Mutating an antibody Fv against an actinomycete monooxygenase

A helical tyrosine sat at the heart of this site on antibiotic biosynthesis monooxygenase from Actinomycetes, among alanines and valines and close to several acidic side chains. The binder was an antibody Fv. All structures and gains or losses in binding described here were computed by a model judging predicted interfaces, and none was measured.

Target sequence: MILRTWTARATPEGVDAYRNYFEVVLLPELRRRPGFRGAYLVAEGDEPVRTLSTLTFWESMASIRGFAGEDVDASVVEPEAQAVLVAFDRTVTHREVLTEAGP

Starting Fv: VH: EVQLVQSGAEVKKPGSSVKVSCKASGGTSRYYIISWVRQAPGQGLEWMGGIILLTGTANYAQKFQGRVTITADESTSTAYMELSSLRSEDTAVYYCARSSVFWLYIDSWGQGTLVTVSS VL: NFMLTQPHSVSESPGKTVTISCTRSSGDIEYIWAYWYQQRPGSAPTTVIYRYNKRPSGVPDRFSGSIDSSSNSASLTISGLKTEDEADYYCQSFDKSERVYVFGGGTKLTVL

Folding the sequences together gives this model.
Amino acid sequence: MILRTWTARATPEGVDAYRNYFEVVLLPELRRRPGFRGAYLVAEGDEPVRTLSTLTFWESMASIRGFAGEDVDASVVEPEAQAVLVAFDRTVTHREVLTEAGP
Amino acid sequence: EVQLVQSGAEVKKPGSSVKVSCKASGGTSRYYIISWVRQAPGQGLEWMGGIILLTGTANYAQKFQGRVTITADESTSTAYMELSSLRSEDTAVYYCARSSVFWLYIDSWGQGTLVTVSS
Amino acid sequence: NFMLTQPHSVSESPGKTVTISCTRSSGDIEYIWAYWYQQRPGSAPTTVIYRYNKRPSGVPDRFSGSIDSSSNSASLTISGLKTEDEADYYCQSFDKSERVYVFGGGTKLTVL
């Protein structure tokens, strides 16, 4: 299992707008992708700018390549989503999940 | 600045269908949601369904599932709502409404279309 | 999959303050999906509050909103009441699991 992480910065209002977009648009599309296993949208910090990150879980790097294309390290950020952000990373990180546990 | 202009009033018989149009006069954007909200005489607002223009995905209130179809035509900046198997209780003013996937509140309403279902 | 309950009617005198409640029946009321609309007789609705306490451009600052997590409710408060505020008021939320909008039953405000 691979954890794909993308990070951006936004005002508190931009984080709320991105959360709406994530929940209404991105999650339904991600759930249809082969090999998608789950996601979190997380944030830290306070005014005036917060850091937000998407954490998406995938079966394999092949699944991620099917989603992100051949340049797997490039971020997939649509222009409309960019408009609610102060800044965003143009690259993502991938980490192998060594242990997974629920409550 | 944006006007949502709806098609005119209609009188329909029970069992028939109606298709109401909603045209955006100031253009449109793929991140908009176009919703349909109806109001029976003396009653409150009732959300029927909506379409996310970016994905083309329509969602419907459970009460209308199977009877309502919401579509959009980008080339004409027009959305449509079709309601089938009409009954007398479907007599209402039908509003189109615009929101954004970022804020989800309705920022623009059409003028309303009266649909009367009578025998 | 929830209901929003509003009082059927409220009334108050010009210059006074009124509060209209909106209670969610199940699940938590979330501030980012608490919206309020005003509908005058014979007109389409207009937005007066979004994200529980934000006003669109052109809405007077005497319109305000709040959330009370302990009662699972949102409230619309109108201070300095004017006769032009006489209208129906609807709260609205979003059910993110079903991806549907949910309206309250509406409140008729009378300014006496």

Binder residues carry H: or L: for the heavy or light chain, and unprefixed residues, such as that tyrosine, Y21, belong to the target. Numbering is sequential along each chain. Each trial was built on the best design so far, called the template.

Trial 1 made L:E30W in CDR-L1, replacing a glutamate that formed a salt bridge with R19. The variant scored below the starting design. The tryptophan found no lasting partner, so a charge pair was probably given up for little return.

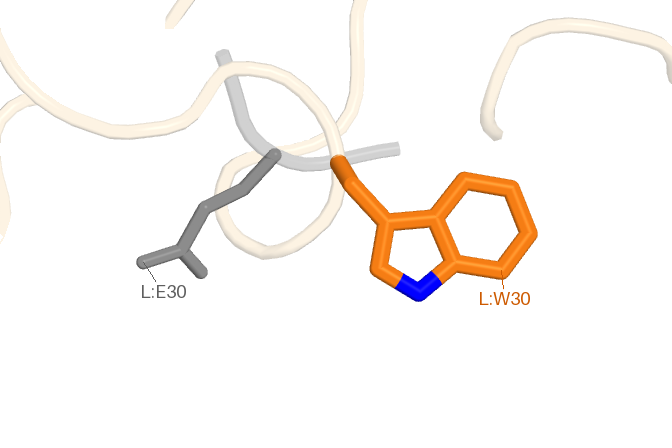
Close-up of L:E30W with the old binder laid onto the new pose, old side chain gray and new orange, and no target residue (blue in other close-ups) near enough to draw. Here and below, any dashes link polar atoms that lie close in one sampled model; the discussion ignores those that don't recur across predictions.

In trial 2, H:V101K + H:W103H altered CDR-H3. The valine lay against V25 and made a backbone hydrogen bond with Y21, while the tryptophan covered E13 and A17. Predicted affinity decreased sharply. The model could not place the Fv reliably, perhaps because polar side chains had replaced nonpolar packing.

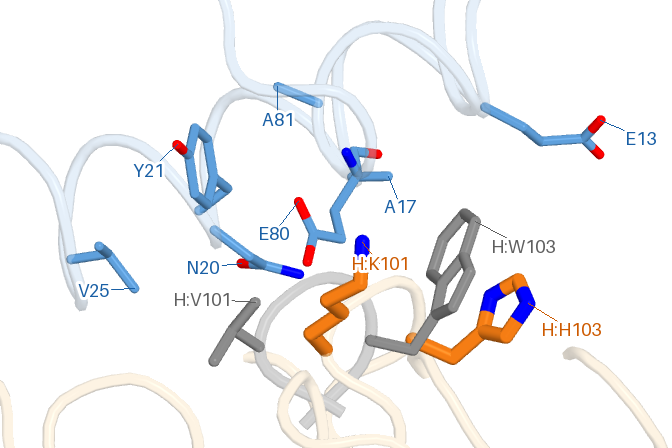
H:V101K + H:W103H laid onto the earlier pose, with target residues including E13, A17, Y21 and V25.

Trial 3 combined H:F102I + H:W103L + L:I32T + L:W33T. The CDR-H3 phenylalanine nestled among A17, Y21, E80, A81 and V84, its neighbor met E13 and A17, and the CDR-L1 pair touched D16 and E23. This variant was much less likely to bind, by the model. No dependable binding mode emerged, and losing three aromatic side chains plausibly removed too much contact surface.

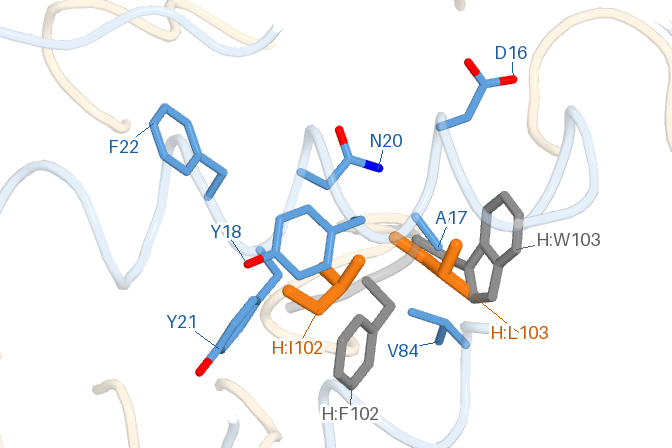
H:F102I + H:W103L laid onto the earlier pose, near A17, N20, Y21 and V84.

Trial 4 tested H:S29E at a CDR-H1 serine with no consistent target contact. It was computed to be favorable and became the template. The glutamate sat near E80, a like charge, which does not explain the gain. Nearby H:Y31 picked up a hydrogen bond to E78, so the benefit may have been indirect.

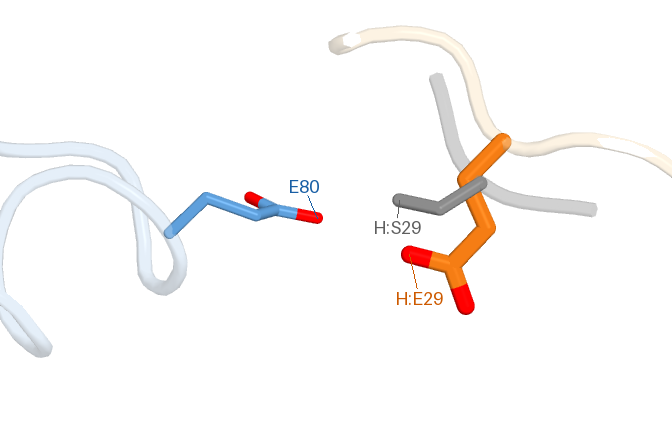
H:S29E beside target E80.

Trial 5, H:F102Y, added a hydroxyl to the ring lodged among A17, Y21, E80, A81 and V84. It scored far below the template and had no reliable placement. A hydroxyl entering a pocket needs a hydrogen-bond partner, and in this background it may not have reached one.

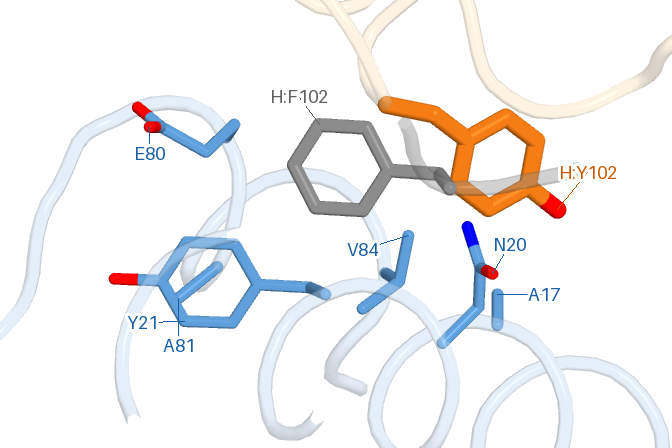
H:F102Y with A17, N20, Y21, E80, A81 and V84.

Trial 6 paired L:Y31R + L:K96R. The CDR-L1 tyrosine had no stable contact in the template, whereas the CDR-L3 lysine bonded to N20 and formed a salt bridge with E23, close to R19. Predicted affinity increased, and both mutations were kept. L:R96 preserved those interactions and also rested against R19, as flat guanidinium groups can despite their like charge. L:R31 stayed free, making position 96 the likelier contributor, though neither was tested alone.

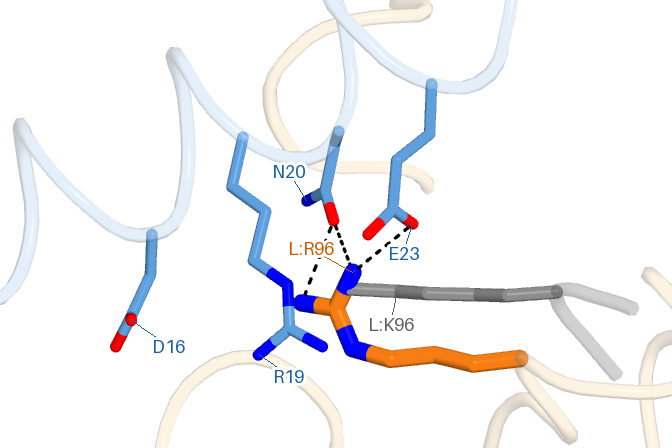
L:K96R with D16, R19, N20 and E23.

Trial 7 introduced H:E29K + H:Y31L + H:F102I + L:R31H. In CDR-H1, the glutamate grazed E80 and the tyrosine contacted V25, E78 and E80. The phenylalanine filled the Y21 pocket, and the arginine was unengaged. The set underperformed badly in silico. H:I102 no longer reached E80 or V84, and H:L31 lost V25 and E78 while gaining Y21, suggesting that branched side chains covered this surface less well than rings.

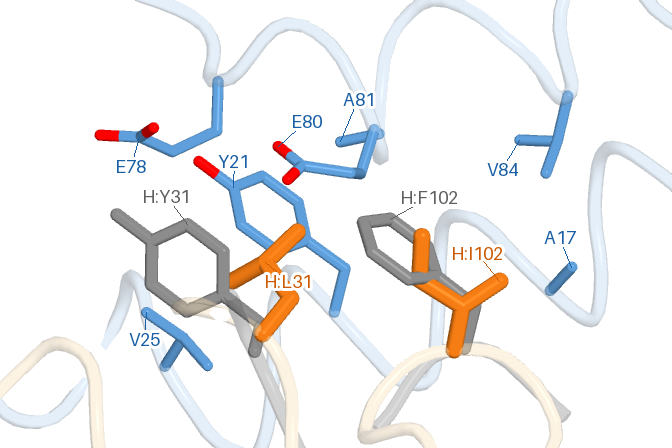
H:F102I + H:Y31L with target residues including Y21, V25, E80 and V84.

In trial 8 the mutations were H:V101I + L:Y52W + L:R96N + L:R99K. The valine touched V24 and V25, and the CDR-L2 tyrosine had no regular partner. In CDR-L3, L:R96 engaged R19, N20 and E23, and L:R99 bonded to the E23 backbone. The combination was computed to be strongly unfavorable. With no trustworthy structure, crowding at H:101 and loss of the E23 salt bridge were only possibilities.

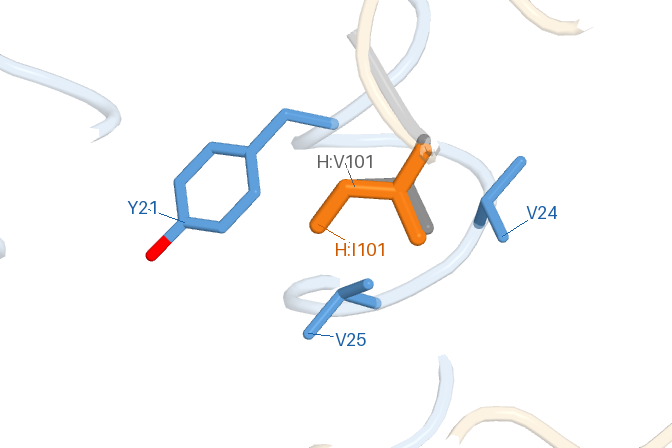
H:V101I with Y21, V24 and V25.

Trial 9, H:I52Y + H:W103A, changed a CDR-H2 isoleucine resting on V24 and the tryptophan over E13 and A17. Predicted affinity fell steeply. The tyrosine met V25 instead, the alanine only brushed N20, and L:R51 lost its salt bridge to E13. Removing the indole probably left that end of the helix poorly covered.

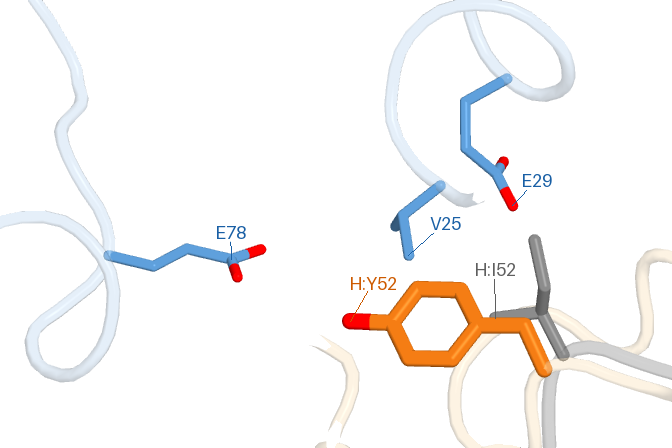
H:I52Y, with the old binder laid onto the new pose, near V25, E29 and E78.

Trial 10 revisited the same contacts with V24, E13 and A17 through H:I52M + H:W103Y. The pair scored far below the template. Methionine only skimmed V24 and V25, tyrosine touched A17 and V84 but not E13, and the Fv shifted. Side-chain shape seemed to matter beyond being hydrophobic or aromatic.

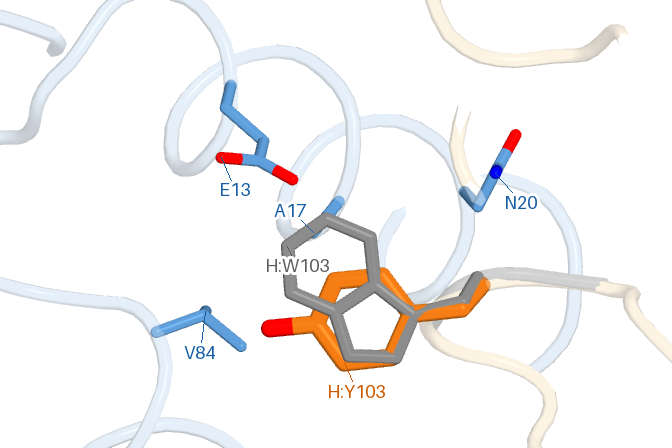
H:W103Y with E13, A17, N20 and V84.

Trial 11 brought together H:E29K + H:V101T + H:F102Y + L:R96W. The old residues respectively grazed E80, leaned on V24 and V25, filled the Y21 pocket, and engaged R19, N20 and E23. By the model, binding became far less likely. No convincing complex formed, so the cause was unclear, although tryptophan could not have kept the salt bridge to E23.

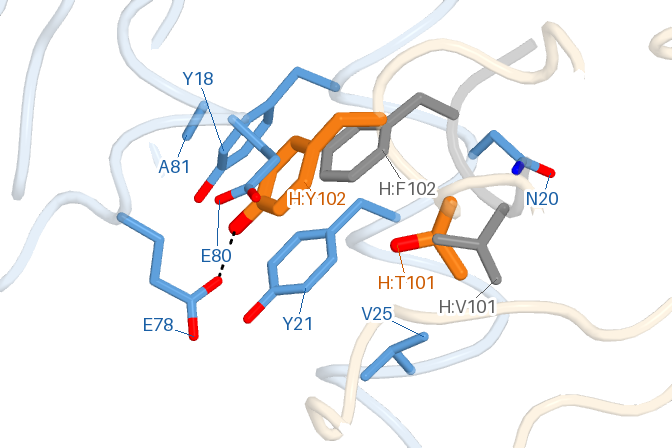
H:F102Y + H:V101T with target residues including Y21, V25, E78 and A81.

Trial 12 made H:T28L + H:V101A + L:R96G + L:R99Q. The CDR-H1 threonine just reached E80, the valine contacted V24 and V25, and both arginines bonded to E23. The variant underperformed by a wide margin in silico. Glutamine kept the E23 backbone bond, but leucine and glycine had no lasting contacts and alanine only faint ones. Shortening H:101 and L:96 was the likely cost.

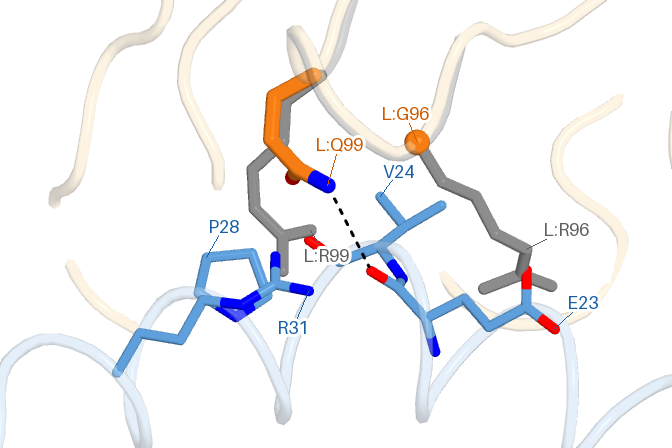
L:R99Q + L:R96G, with the old binder laid onto the new pose, near E23, V24, P28 and R31.

Trial 13 tested H:T57D + H:F102Y + L:W33Y + L:F94Y. H:T57 in CDR-H2 and L:F94 in CDR-L3 had no persistent contacts, H:F102 occupied its pocket, and L:W33 lay against N20. This set outperformed the template in silico and replaced it. H:D57 met P28 and formed a salt bridge with R32, L:Y33 hydrogen-bonded to N20, and L:Y94 brushed N20. H:Y102 kept the ring's packing and added hydrogen bonds to E78 and the A81 backbone. Since H:F102Y had scored poorly in trials 5 and 11, its new companions may have seated the Fv so that the hydroxyl found partners.

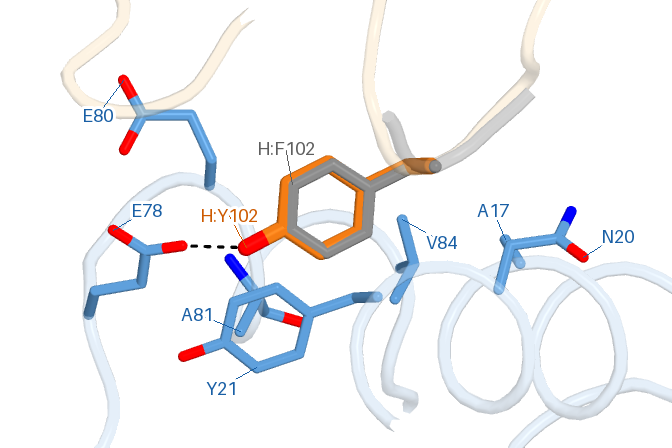
H:F102Y with target residues including Y21, E78, A81 and V84.

Trial 14 applied H:L53M + H:Y102F + L:I32L + L:R96S. The CDR-H2 leucine was unengaged, the tyrosine bonded to E78 and A81, the isoleucine touched D16, and the arginine held R19, N20 and E23. A large decrease in predicted affinity followed. Phenylalanine retained the packing without those two bonds, serine offered only a hydrogen bond to E23, and neither H:M53 nor L:L32 made stable contact. New salt bridges from H:R30 to E78 and E80 apparently could not compensate.

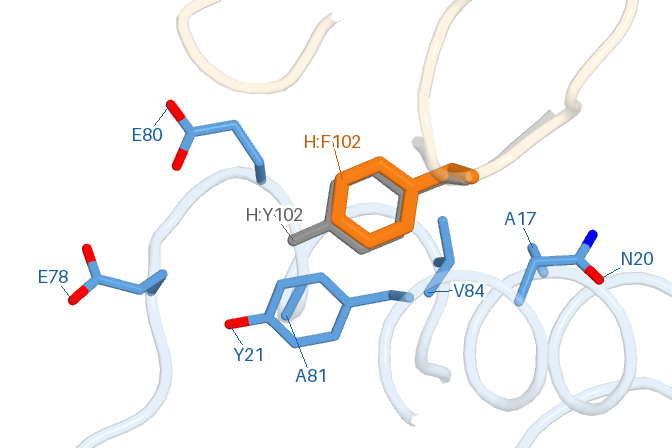
H:Y102F with target residues including Y21, E78, E80 and A81.

Trial 15 used H:Y31H + H:Y102F + L:R96S + L:R99K. H:Y31 lay against Y21, V25 and E78, L:R99 grazed E23, and the other two held the contacts just described. The model computed this to be highly unfavorable. Histidine kept the packing and added bonds to E78 and E80, but phenylalanine lacked the hydroxyl's bonds, and serine and lysine made only glancing contacts. Trials 14 and 15 shared H:Y102F + L:R96S, which implicated that pair without separating them.

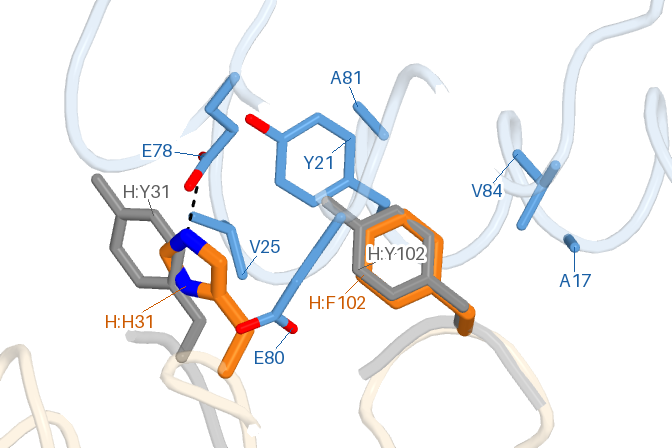
H:Y102F + H:Y31H with target residues including Y21, V25, E78 and E80.

The best design came from trial 13 and scored far above the start, with a confidently predicted interface. It carried H:S29E + H:T57D + H:F102Y + L:Y31R + L:W33Y + L:F94Y + L:K96R.

Final Fv: VH: EVQLVQSGAEVKKPGSSVKVSCKASGGTERYYIISWVRQAPGQGLEWMGGIILLTGDANYAQKFQGRVTITADESTSTAYMELSSLRSEDTAVYYCARSSVYWLYIDSWGQGTLVTVSS VL: NFMLTQPHSVSESPGKTVTISCTRSSGDIERIYAYWYQQRPGSAPTTVIYRYNKRPSGVPDRFSGSIDSSSNSASLTISGLKTEDEADYYCQSYDRSERVYVFGGGTKLTVL

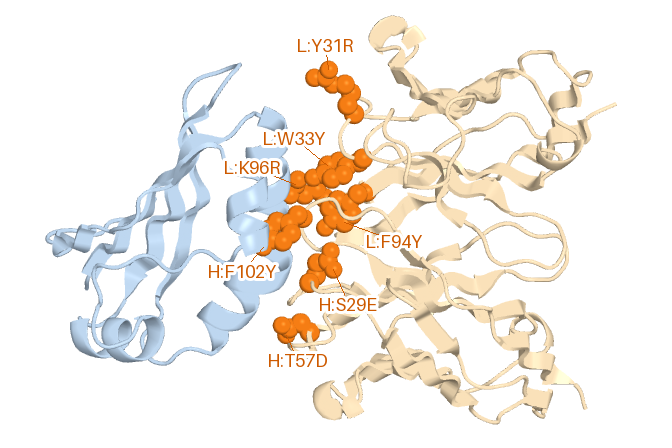
The whole final complex, target pale blue and binder pale orange, with side chains that differ from the start as orange spheres.

The predictions favored a CDR-H3 core with valine at H:101 against V24 and V25, an aromatic ring at H:102 in the Y21 pocket, and tryptophan at H:103 over E13 and A17, supported by H:Y31 and H:I52. Around it they favored matched polar groups: arginine at L:96 for N20 and E23, aspartate at H:57 for R32, and tyrosine at L:33 for N20. Tyrosine at H:102 was favored only alongside its trial 13 companions.

By the model, the things to avoid were shrinking the core aromatics, replacing H:V101, and giving up a salt bridge for a neutral side chain. Most of these preferences came from grouped mutations, so they are firmer for the combinations than for any single residue.